Designing a nanobody against an mRNA interferase

A glutamate on a helix, cupped by the backbone of a nanobody loop, is the most distinctive residue of this site. The target is an mRNA interferase from an Actinomycetota bacterium, or possibly one domain of it. All structures and binding effects here are computed, and none has been tested by experiment.

Target sequence: MIYRRQVWLVSLDEETIGREQSGTRPALVLSNNDFNSRSNSGLVVIIPITTSIRPMASHVPVKQPEGGLMYDSSIMCEQVKSISTERLIRPFGTVSEATIGKVEEIISVLLELPF

Starting nanobody: EVQLQASGGGLVQAGGSLRLSCAASGRTESIAITAWFRQAPGKEREFVTAIGWALGRASYTDSVKGRFTISRDNAKNTVYLEMNSLKPEDTAVYYCATRGGGSTYGPTDPGGYDYWGQGTQVTVSS

This is the structural model for those sequences.
């Protein structure tokens, strides 16, 4: 089952264009549990995670071992995307409520949603 | 594991101002949002305002918009509430509270907040 706040290893190679993140890498599941459990579309909304730490306001730092990550990492909220659930390889773990809350704040700003 | 100290309340005339502080200690890395709630005698605790710890985005209940300003000091793990143009109906005990994200509680529901301060009395006289 795919749950919100999970970190999964994902394959992005076939969708990557321009400055988008590519390769096999961890990603945070952002879509809600109802969508993930009822989806006949075969889709999930994720945010890619990188070990390339940069001082960007749209990134949320995550220290290992949170989320099952092996290295200190950043959640790149500006790269939120929908992907096929077939791109999900295996789960790593779950990020804390504090981490998902910071992601939620940043997403709300990027998308001009109510907070 | 998070401790919150609310302070800065007092007695003030209508139209006056107060500044409340909410200092956090302990495992402050667990905080995503700090909010202020208030409770008048005989009434339920109600949401006033909140601020996020990632970007400092703020939200306000309608009755305080334009009069209250929430802010944070990153270095001190402290959230402030500047209350201007105070009215007698603002009289209440003000509580600060903190939460993480991903809760099934709505963002203004006190049930979604994990840690609470002791509260500080604000009294606005006519």
């Amino acid at each position: 089952m795919i749950y919100r706040r999970q970190v999964w290893l994902v394959s992005l190679d076939e969708e990557t264009i321009g400055r988008e993140q590519s390769g096999t890498r961890p990603a945070l599941v952002l879509s809600n549990n109802d969508f993930n459990s009822r989806s006949n579309s075969g889709l999930v909304v994720i945010i890619p995670i990188t070990t390339s730490i940069r001082p960007m306001a749209s990134h949320v730092p995550v220290k290992q071992p949170e989320g099952g990550l092996m290295y200190d990492s950043s959640i790149m909220c500006e790269q939120v995307k929908s992907i096929s659930t077939e791109r999900l390889i295996r789960p790593f773990g779950t990020v804390s409520e504090a981490t998902i809350g910071k992601v939620e704040e940043i997403i709300s700003v990027l998308l001009e949603l109510p907070f | 594991e998070v401790q919150l100290q609310a302070s800065g309340g007092g007695l003030v005339q209508a139209g006056g101002s107060l500044r409340l502080s909410c200092a956090a200690s302990g495992r402050t890395e667990s905080i995503a949002i700090t909010a202020w709630f208030r409770q008048a005698p005989g009434k339920e605790r109600e949401f006033v305002t909140a601020i996020g710890w990632a970007l400092g985005r703020a939200s306000y209940t309608d009755s305080v918009k334009g009069r209250f300003t929430i802010s944070r000091d990153n270095a001190k793990n402290t959230v402030y509430l500047e209350m201007n143009s105070l009215k007698p109906e603002d009289t209440a005990v003000y509580y600060c509270a903190t939460r993480g994200g991903g809760s099934t509680y709505g963002p203004t529901d006190p049930g979604g907040y994990d840690y609470w301060g002791q509260g500080t009395q604000v009294t606005v006289s006519s």

Numbering is sequential along each chain, with no antibody scheme applied. The glutamate is target Glu105, which hydrogen-bonds to the binder's CDR2 backbone from Trp53 through Arg57. Binder CDR1 touches the target helix and Phe115, while CDR3 reaches target Glu97 and Glu104. All swaps are in the binder. Each mutant is made from, and compared with, the reference: the best design so far, initially the starting nanobody.

1. Problem: What does G102S do in CDR3? Solution: Predicted binding is reduced. The backbone of binder Gly102 hydrogen-bonds to target Glu104, whereas serine loses that bond and only grazes target Glu97. The bond may depend on a backbone shape or close approach that glycine allows. The reference stays.

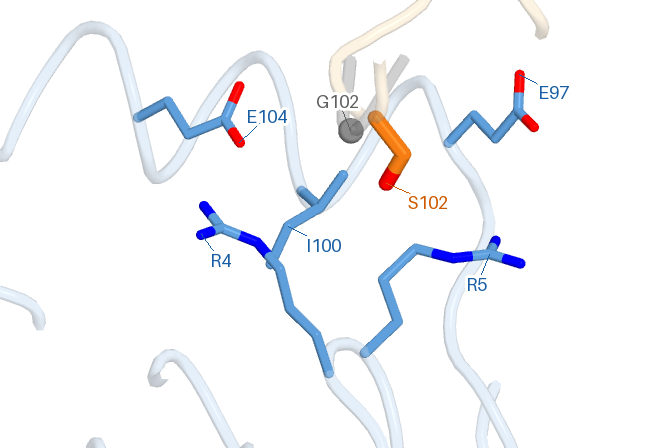
G102S near target Glu97, Ile100 and Glu104, with the old side chain gray, the new one orange and target residues blue. Each close-up shows one of several predicted models, with close polar atoms joined by dashes; only those that persist from model to model count as bonds in the text.

2. Problem: How does I33M in CDR1 fare together with G102K in CDR3? Solution: The mutant is predicted to bind far worse. In the reference, binder Ile33 rests against target Phe115 and binder Gly102 bonds to target Glu104. The mutant has no reliable placement, so its contacts are unknown. Lysine might seem suited to a glutamate, but any attraction fails to rescue this pair, and neither swap is kept.

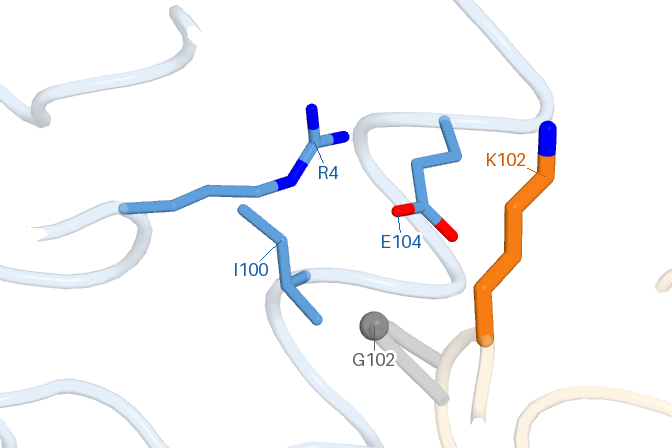
G102K with target Arg4, Ile100 and Glu104.

3. Problem: What follows from I33P, G52P and G102S, one in each CDR? Solution: Predicted binding is greatly reduced, and the complex becomes uncertain. Binder Ile33 loses the side chain that meets target Phe115, and binder Gly52, lightly touching target Glu105 and Phe115, gives way to a rigid ring. The prolines may distort their loops, adding to the cost already seen for G102S.

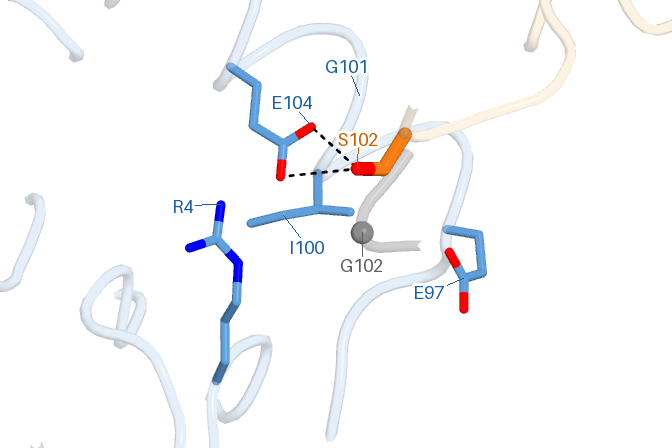
G102S with target Glu97, Ile100 and Glu104.

4. Problem: What is the effect of I33L in CDR1 with G101S in CDR3? Solution: By the model, the mutant is much less likely to bind, and no dependable pose emerges. Leucine reshapes the hydrophobic side chain facing target Phe115. Serine replaces binder Gly101, whose backbone hydrogen-bonds to that of target Glu97. Either could disturb a close fit, despite looking conservative.

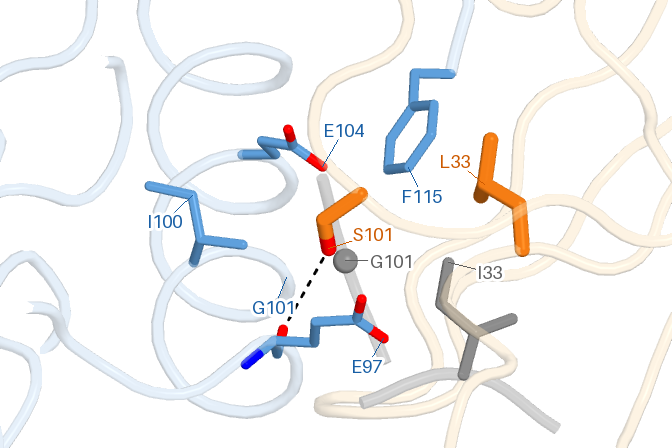
G101S and I33L with target Glu97, Glu104 and Phe115.

5. Problem: How does G52E in CDR2 compare with the reference? Solution: The swap is computed to be strongly unfavorable. Binder Gly52 only brushes target Glu105 and Phe115, yet with glutamate there the binder cannot be placed reliably. Added bulk beside the Glu105-binding loop is a plausible cause, perhaps worsened by like charges.

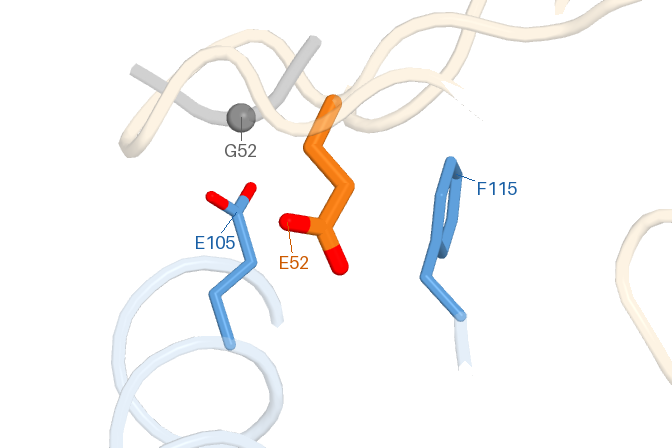
G52E with target Glu105 and Phe115.

6. Problem: What happens with G56I in CDR2? Solution: Predicted binding drops sharply. Binder Gly56 lends its backbone to a hydrogen bond with target Glu105, and the mutant yields no trustworthy complex. Isoleucine branches next to the backbone and probably suits the shape of this turn poorly.

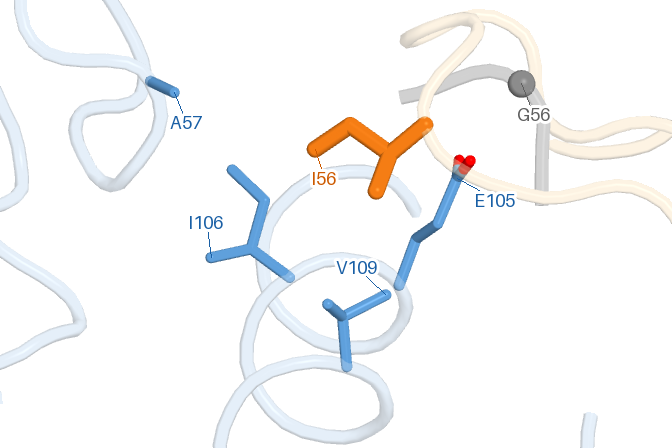
G56I with target Ala57, Glu105, Ile106 and Val109.

7. Problem: What do G52N and S59K in CDR2 do alongside G102I in CDR3? Solution: This mutant is predicted to bind far worse, with its position unresolved. It enlarges binder Gly52 beside target Glu105, puts a charge where binder Ser59 skims target Phe115, and replaces the glycine that bonds to target Glu104. The separate costs cannot be read from this combination.

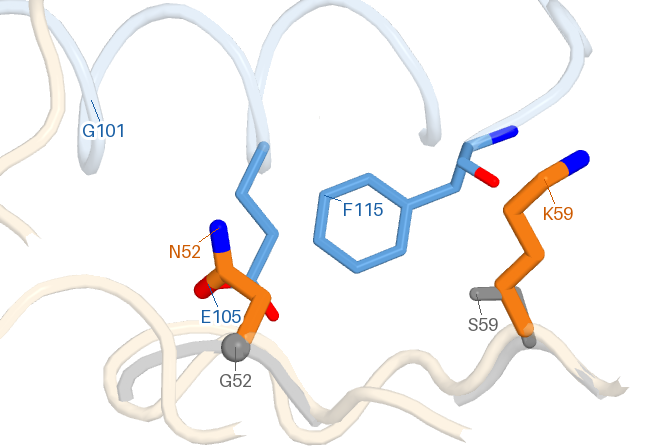
G52N and S59K, overlaid on the reference pose, with target Gly101, Glu105 and Phe115.

8. Problem: What does G102Y do in CDR3? Solution: Predicted binding is greatly reduced. The reference's backbone bond to target Glu104 gives way to an uncertain complex. Serine is already costly here and tyrosine is more so, suggesting that binder position 102 has little room for a side chain.

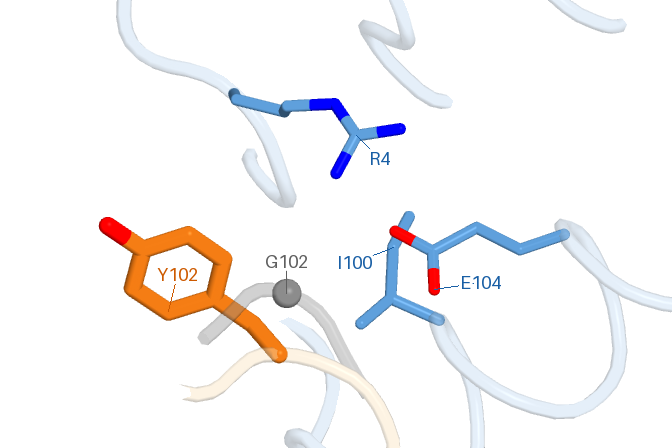
G102Y with target Arg4, Ile100 and Glu104.

9. Problem: How does G52N fare on its own? Solution: It is computed to be strongly unfavorable, and again no convincing pose forms. Neutral asparagine fares like glutamate, so repulsion from target Glu105 cannot be the whole explanation. Binder position 52 more likely needs glycine's small size or backbone freedom.

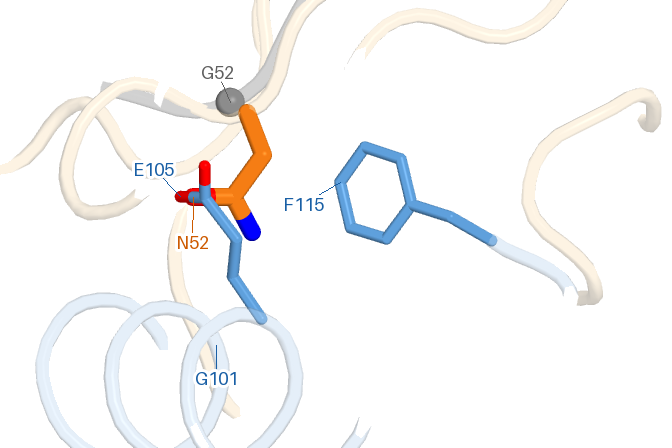
G52N, overlaid on the reference pose, with target Gly101, Glu105 and Phe115.

10. Problem: What comes of R57G in CDR2 with G101S and G102S in CDR3? Solution: The model makes binding much less likely and cannot settle on a complex. Binder Arg57 lies against target Glu105, Val109 and Phe115, and hydrogen-bonds to target Ser108 and the backbones of Ser108 and Leu113. Glycine removes that long side chain. This plausibly hurts, but the glycines bonding to target Glu97 and Glu104 change too.

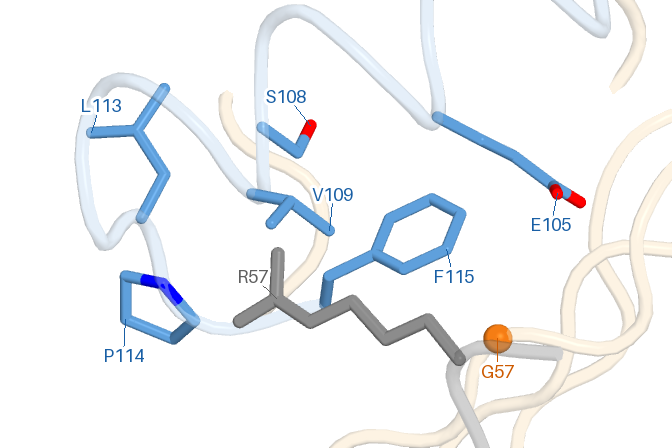
R57G with target Glu105, Ser108, Val109, Leu113 and Phe115.

11. Problem: What about R57Y in CDR2 with G100P and G102S in CDR3? Solution: Predicted binding is far weaker, with no reliable pose. Tyrosine offers bulk but cannot reproduce arginine's spread of hydrogen-bond donors toward target Ser108 and Leu113. Proline stiffens the loop where binder Gly100 grazes target Glu97 and Ala98. With G102S also present, no single cause can be assigned.

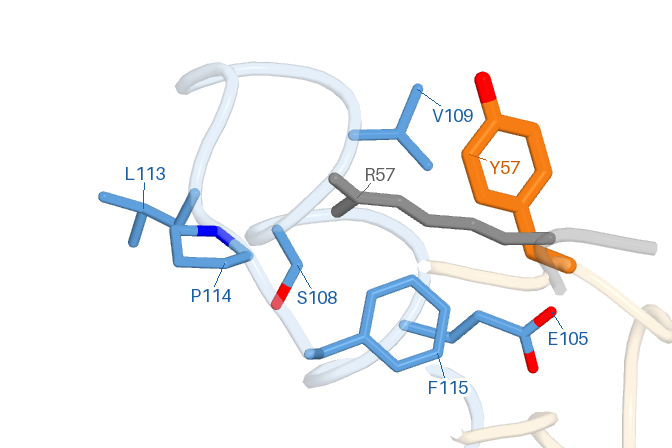
R57Y with target Glu105, Ser108, Val109, Leu113 and Phe115.

12. Problem: How do A54L and A58T in CDR2 combine with G100S in CDR3? Solution: The mutant is predicted to bind worse. Binder Leu54 keeps alanine's contacts with target Lys102, Glu105 and Ile106, Thr58 newly brushes target Phe115, and Ser100 gains a hydrogen bond to target Glu97. Binder Ser59 also engages Phe115. However, binder Trp53 and Arg57 lose their backbone bonds to target Glu105, and binder Ala32 leaves target Gly101. Those central losses seem to outweigh the gains, and the starting design remains the reference.

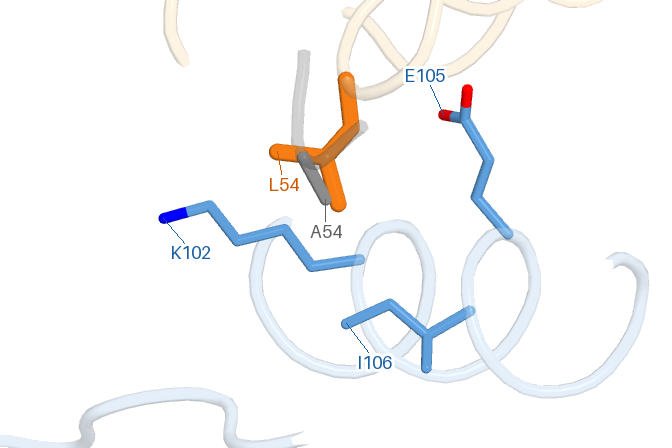
A54L with target Lys102, Glu105 and Ile106.

13. Problem: What does S30E do in CDR1? Solution: Predicted binding is improved. Serine and glutamate both make only glancing contact with target Ala98, so the contacts do not explain the gain. This mutant becomes the reference, carrying Glu30 forward.

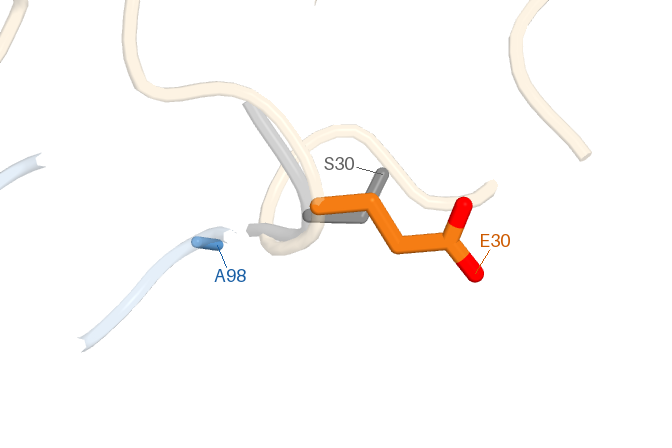
S30E with target Ala98.

14. Problem: What follows from G56R and R57M in CDR2 with G100N in CDR3? Solution: The set is computed to be strongly unfavorable, leaving the complex undefined. A large side chain enters the turn around target Glu105, and the binder's residue near target Glu97 grows. Methionine lacks the side-chain donors that binder Arg57 offers target Ser108 and Leu113, and an arginine one position earlier apparently cannot make up for the changes. The reference holds.

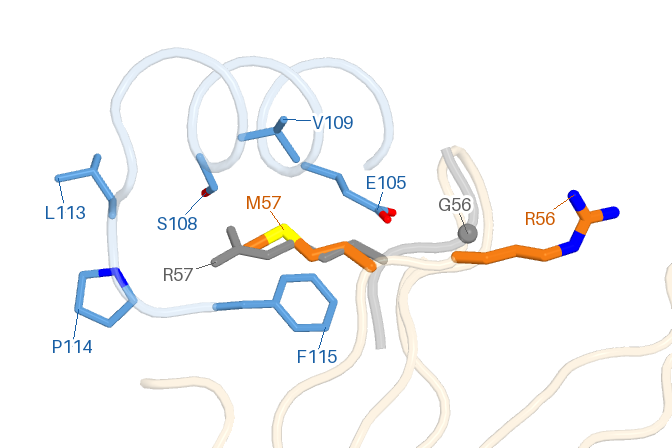
R57M and G56R with target Glu105, Ser108, Leu113 and Phe115.

15. Problem: What is the effect of S59R in CDR2 with G100R and G101F in CDR3? Solution: Binding is much less likely by the model, which finds no credible placement. Large residues replace binder Ser59 near target Phe115 and the glycines next to target Glu97. Crowding of the backbone bond between binder Gly101 and target Glu97 is one possible reason. None is kept.

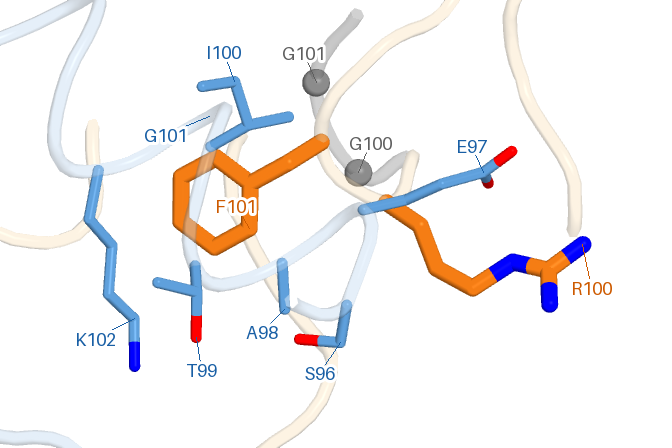
G101F and G100R, overlaid on the reference pose, with target Glu97, Ala98 and Gly101.

16. Problem: How does G56S in CDR2 fare with Y105R and T108S in CDR3? Solution: This mutant is predicted to bind better. Binder Ser56 preserves the backbone bond to target Glu105, and binder Ser59 now sits against target Phe115. Binder positions 105 and 108 have no persistent target contact before or after. The turn appears to accept a small polar residue, though no swap can be credited alone. All three pass into the new reference.

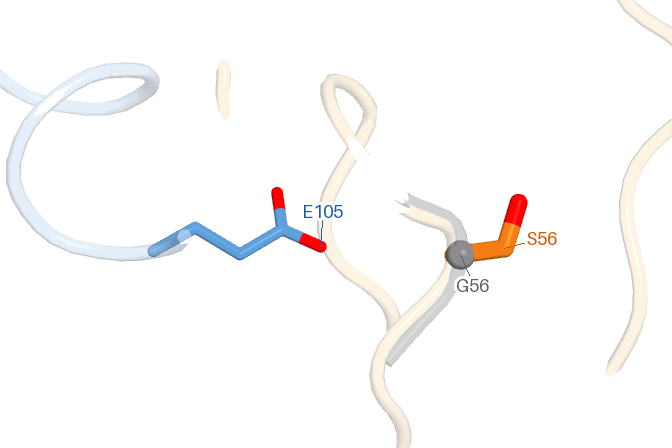
G56S with target Glu105.

17. Problem: What do S56D and S59T do in CDR2? Solution: Predicted binding is improved. Binder Asp56 keeps the backbone bond to target Glu105 despite sharing its charge, and binder Ala54 now also presses against that glutamate. Binder Thr59 stays against target Phe115, without serine's hydrogen bond to its backbone. Aspartate may suit the turn, and threonine's methyl may suit the ring, but their effects are not separated. Both join the reference.

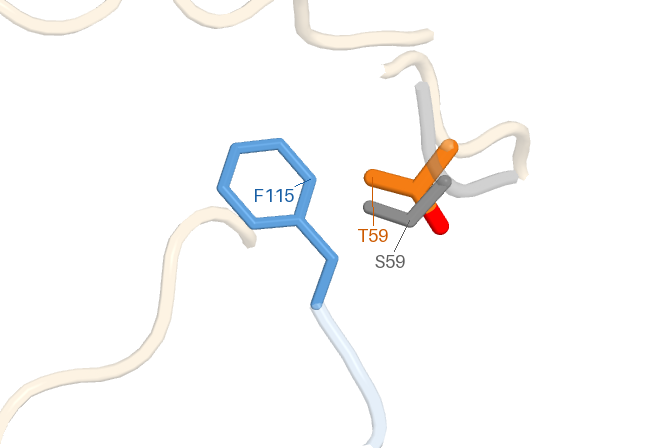
S59T with target Phe115.

18. Problem: What happens with A54H, L55K and T59I in CDR2? Solution: The mutant is predicted to bind far worse, and its pose is unreliable. Histidine adds bulk where binder Ala54 meets target Lys102, Glu105 and Ile106. Lysine puts a charge where binder Leu55 nestles against hydrophobic target Ala57, Ile106 and Val109, and isoleucine enlarges the residue at target Phe115. Burying that charge is a plausible but unisolated cause. The reference stays.

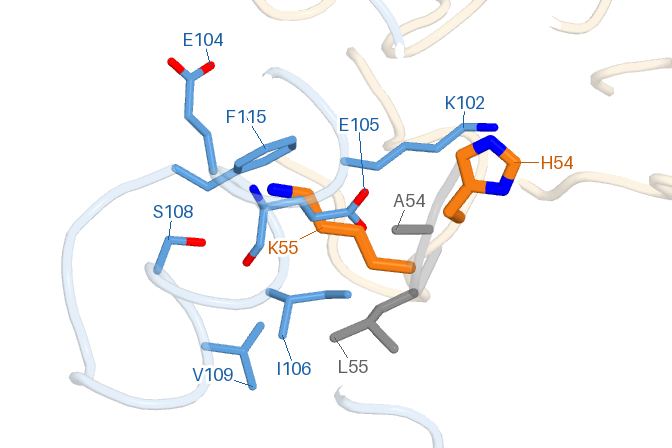
L55K and A54H, overlaid on the reference pose, with target Lys102, Glu105, Ile106 and Val109.

The best design is mutant 17, carrying S30E, G56D, S59T, Y105R and T108S relative to the start. It is predicted to bind far better than the starting nanobody, with a confidently modeled interface in which binder Pro107 also meets target Phe115.

Final sequence: EVQLQASGGGLVQAGGSLRLSCAASGRTEEIAITAWFRQAPGKEREFVTAIGWALDRATYTDSVKGRFTISRDNAKNTVYLEMNSLKPEDTAVYYCATRGGGSTRGPSDPGGYDYWGQGTQVTVSS

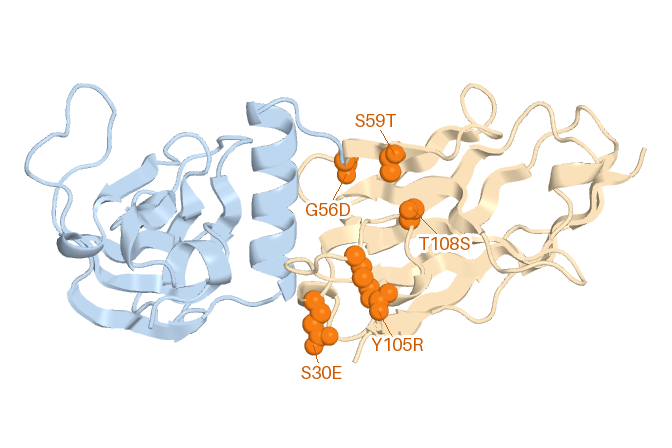
The final complex, with the target pale blue, the binder pale orange and side chains that differ from the start as orange spheres.

The predictions favor a binder whose CDR2 backbone, from position 53 through 57, stays wrapped around target Glu105. The best design does this with glycine at 52, alanine at 54 and a short polar residue at 56. Binder Leu55 covers the hydrophobic patch at target Ile106 and Val109, Arg57 reaches target Ser108 and Leu113, and Ile33 and Thr59 meet target Phe115, although none of these side chains is tested alone. In CDR3, Gly101 and Gly102 supply backbone bonds to target Glu97 and Glu104, and at the CDR1 edge, glutamate is favored over serine at 30. The models argue against added side chains at binder positions 52 and 102, isoleucine at 56, and new peripheral contacts that come at the expense of the bonds to target Glu105.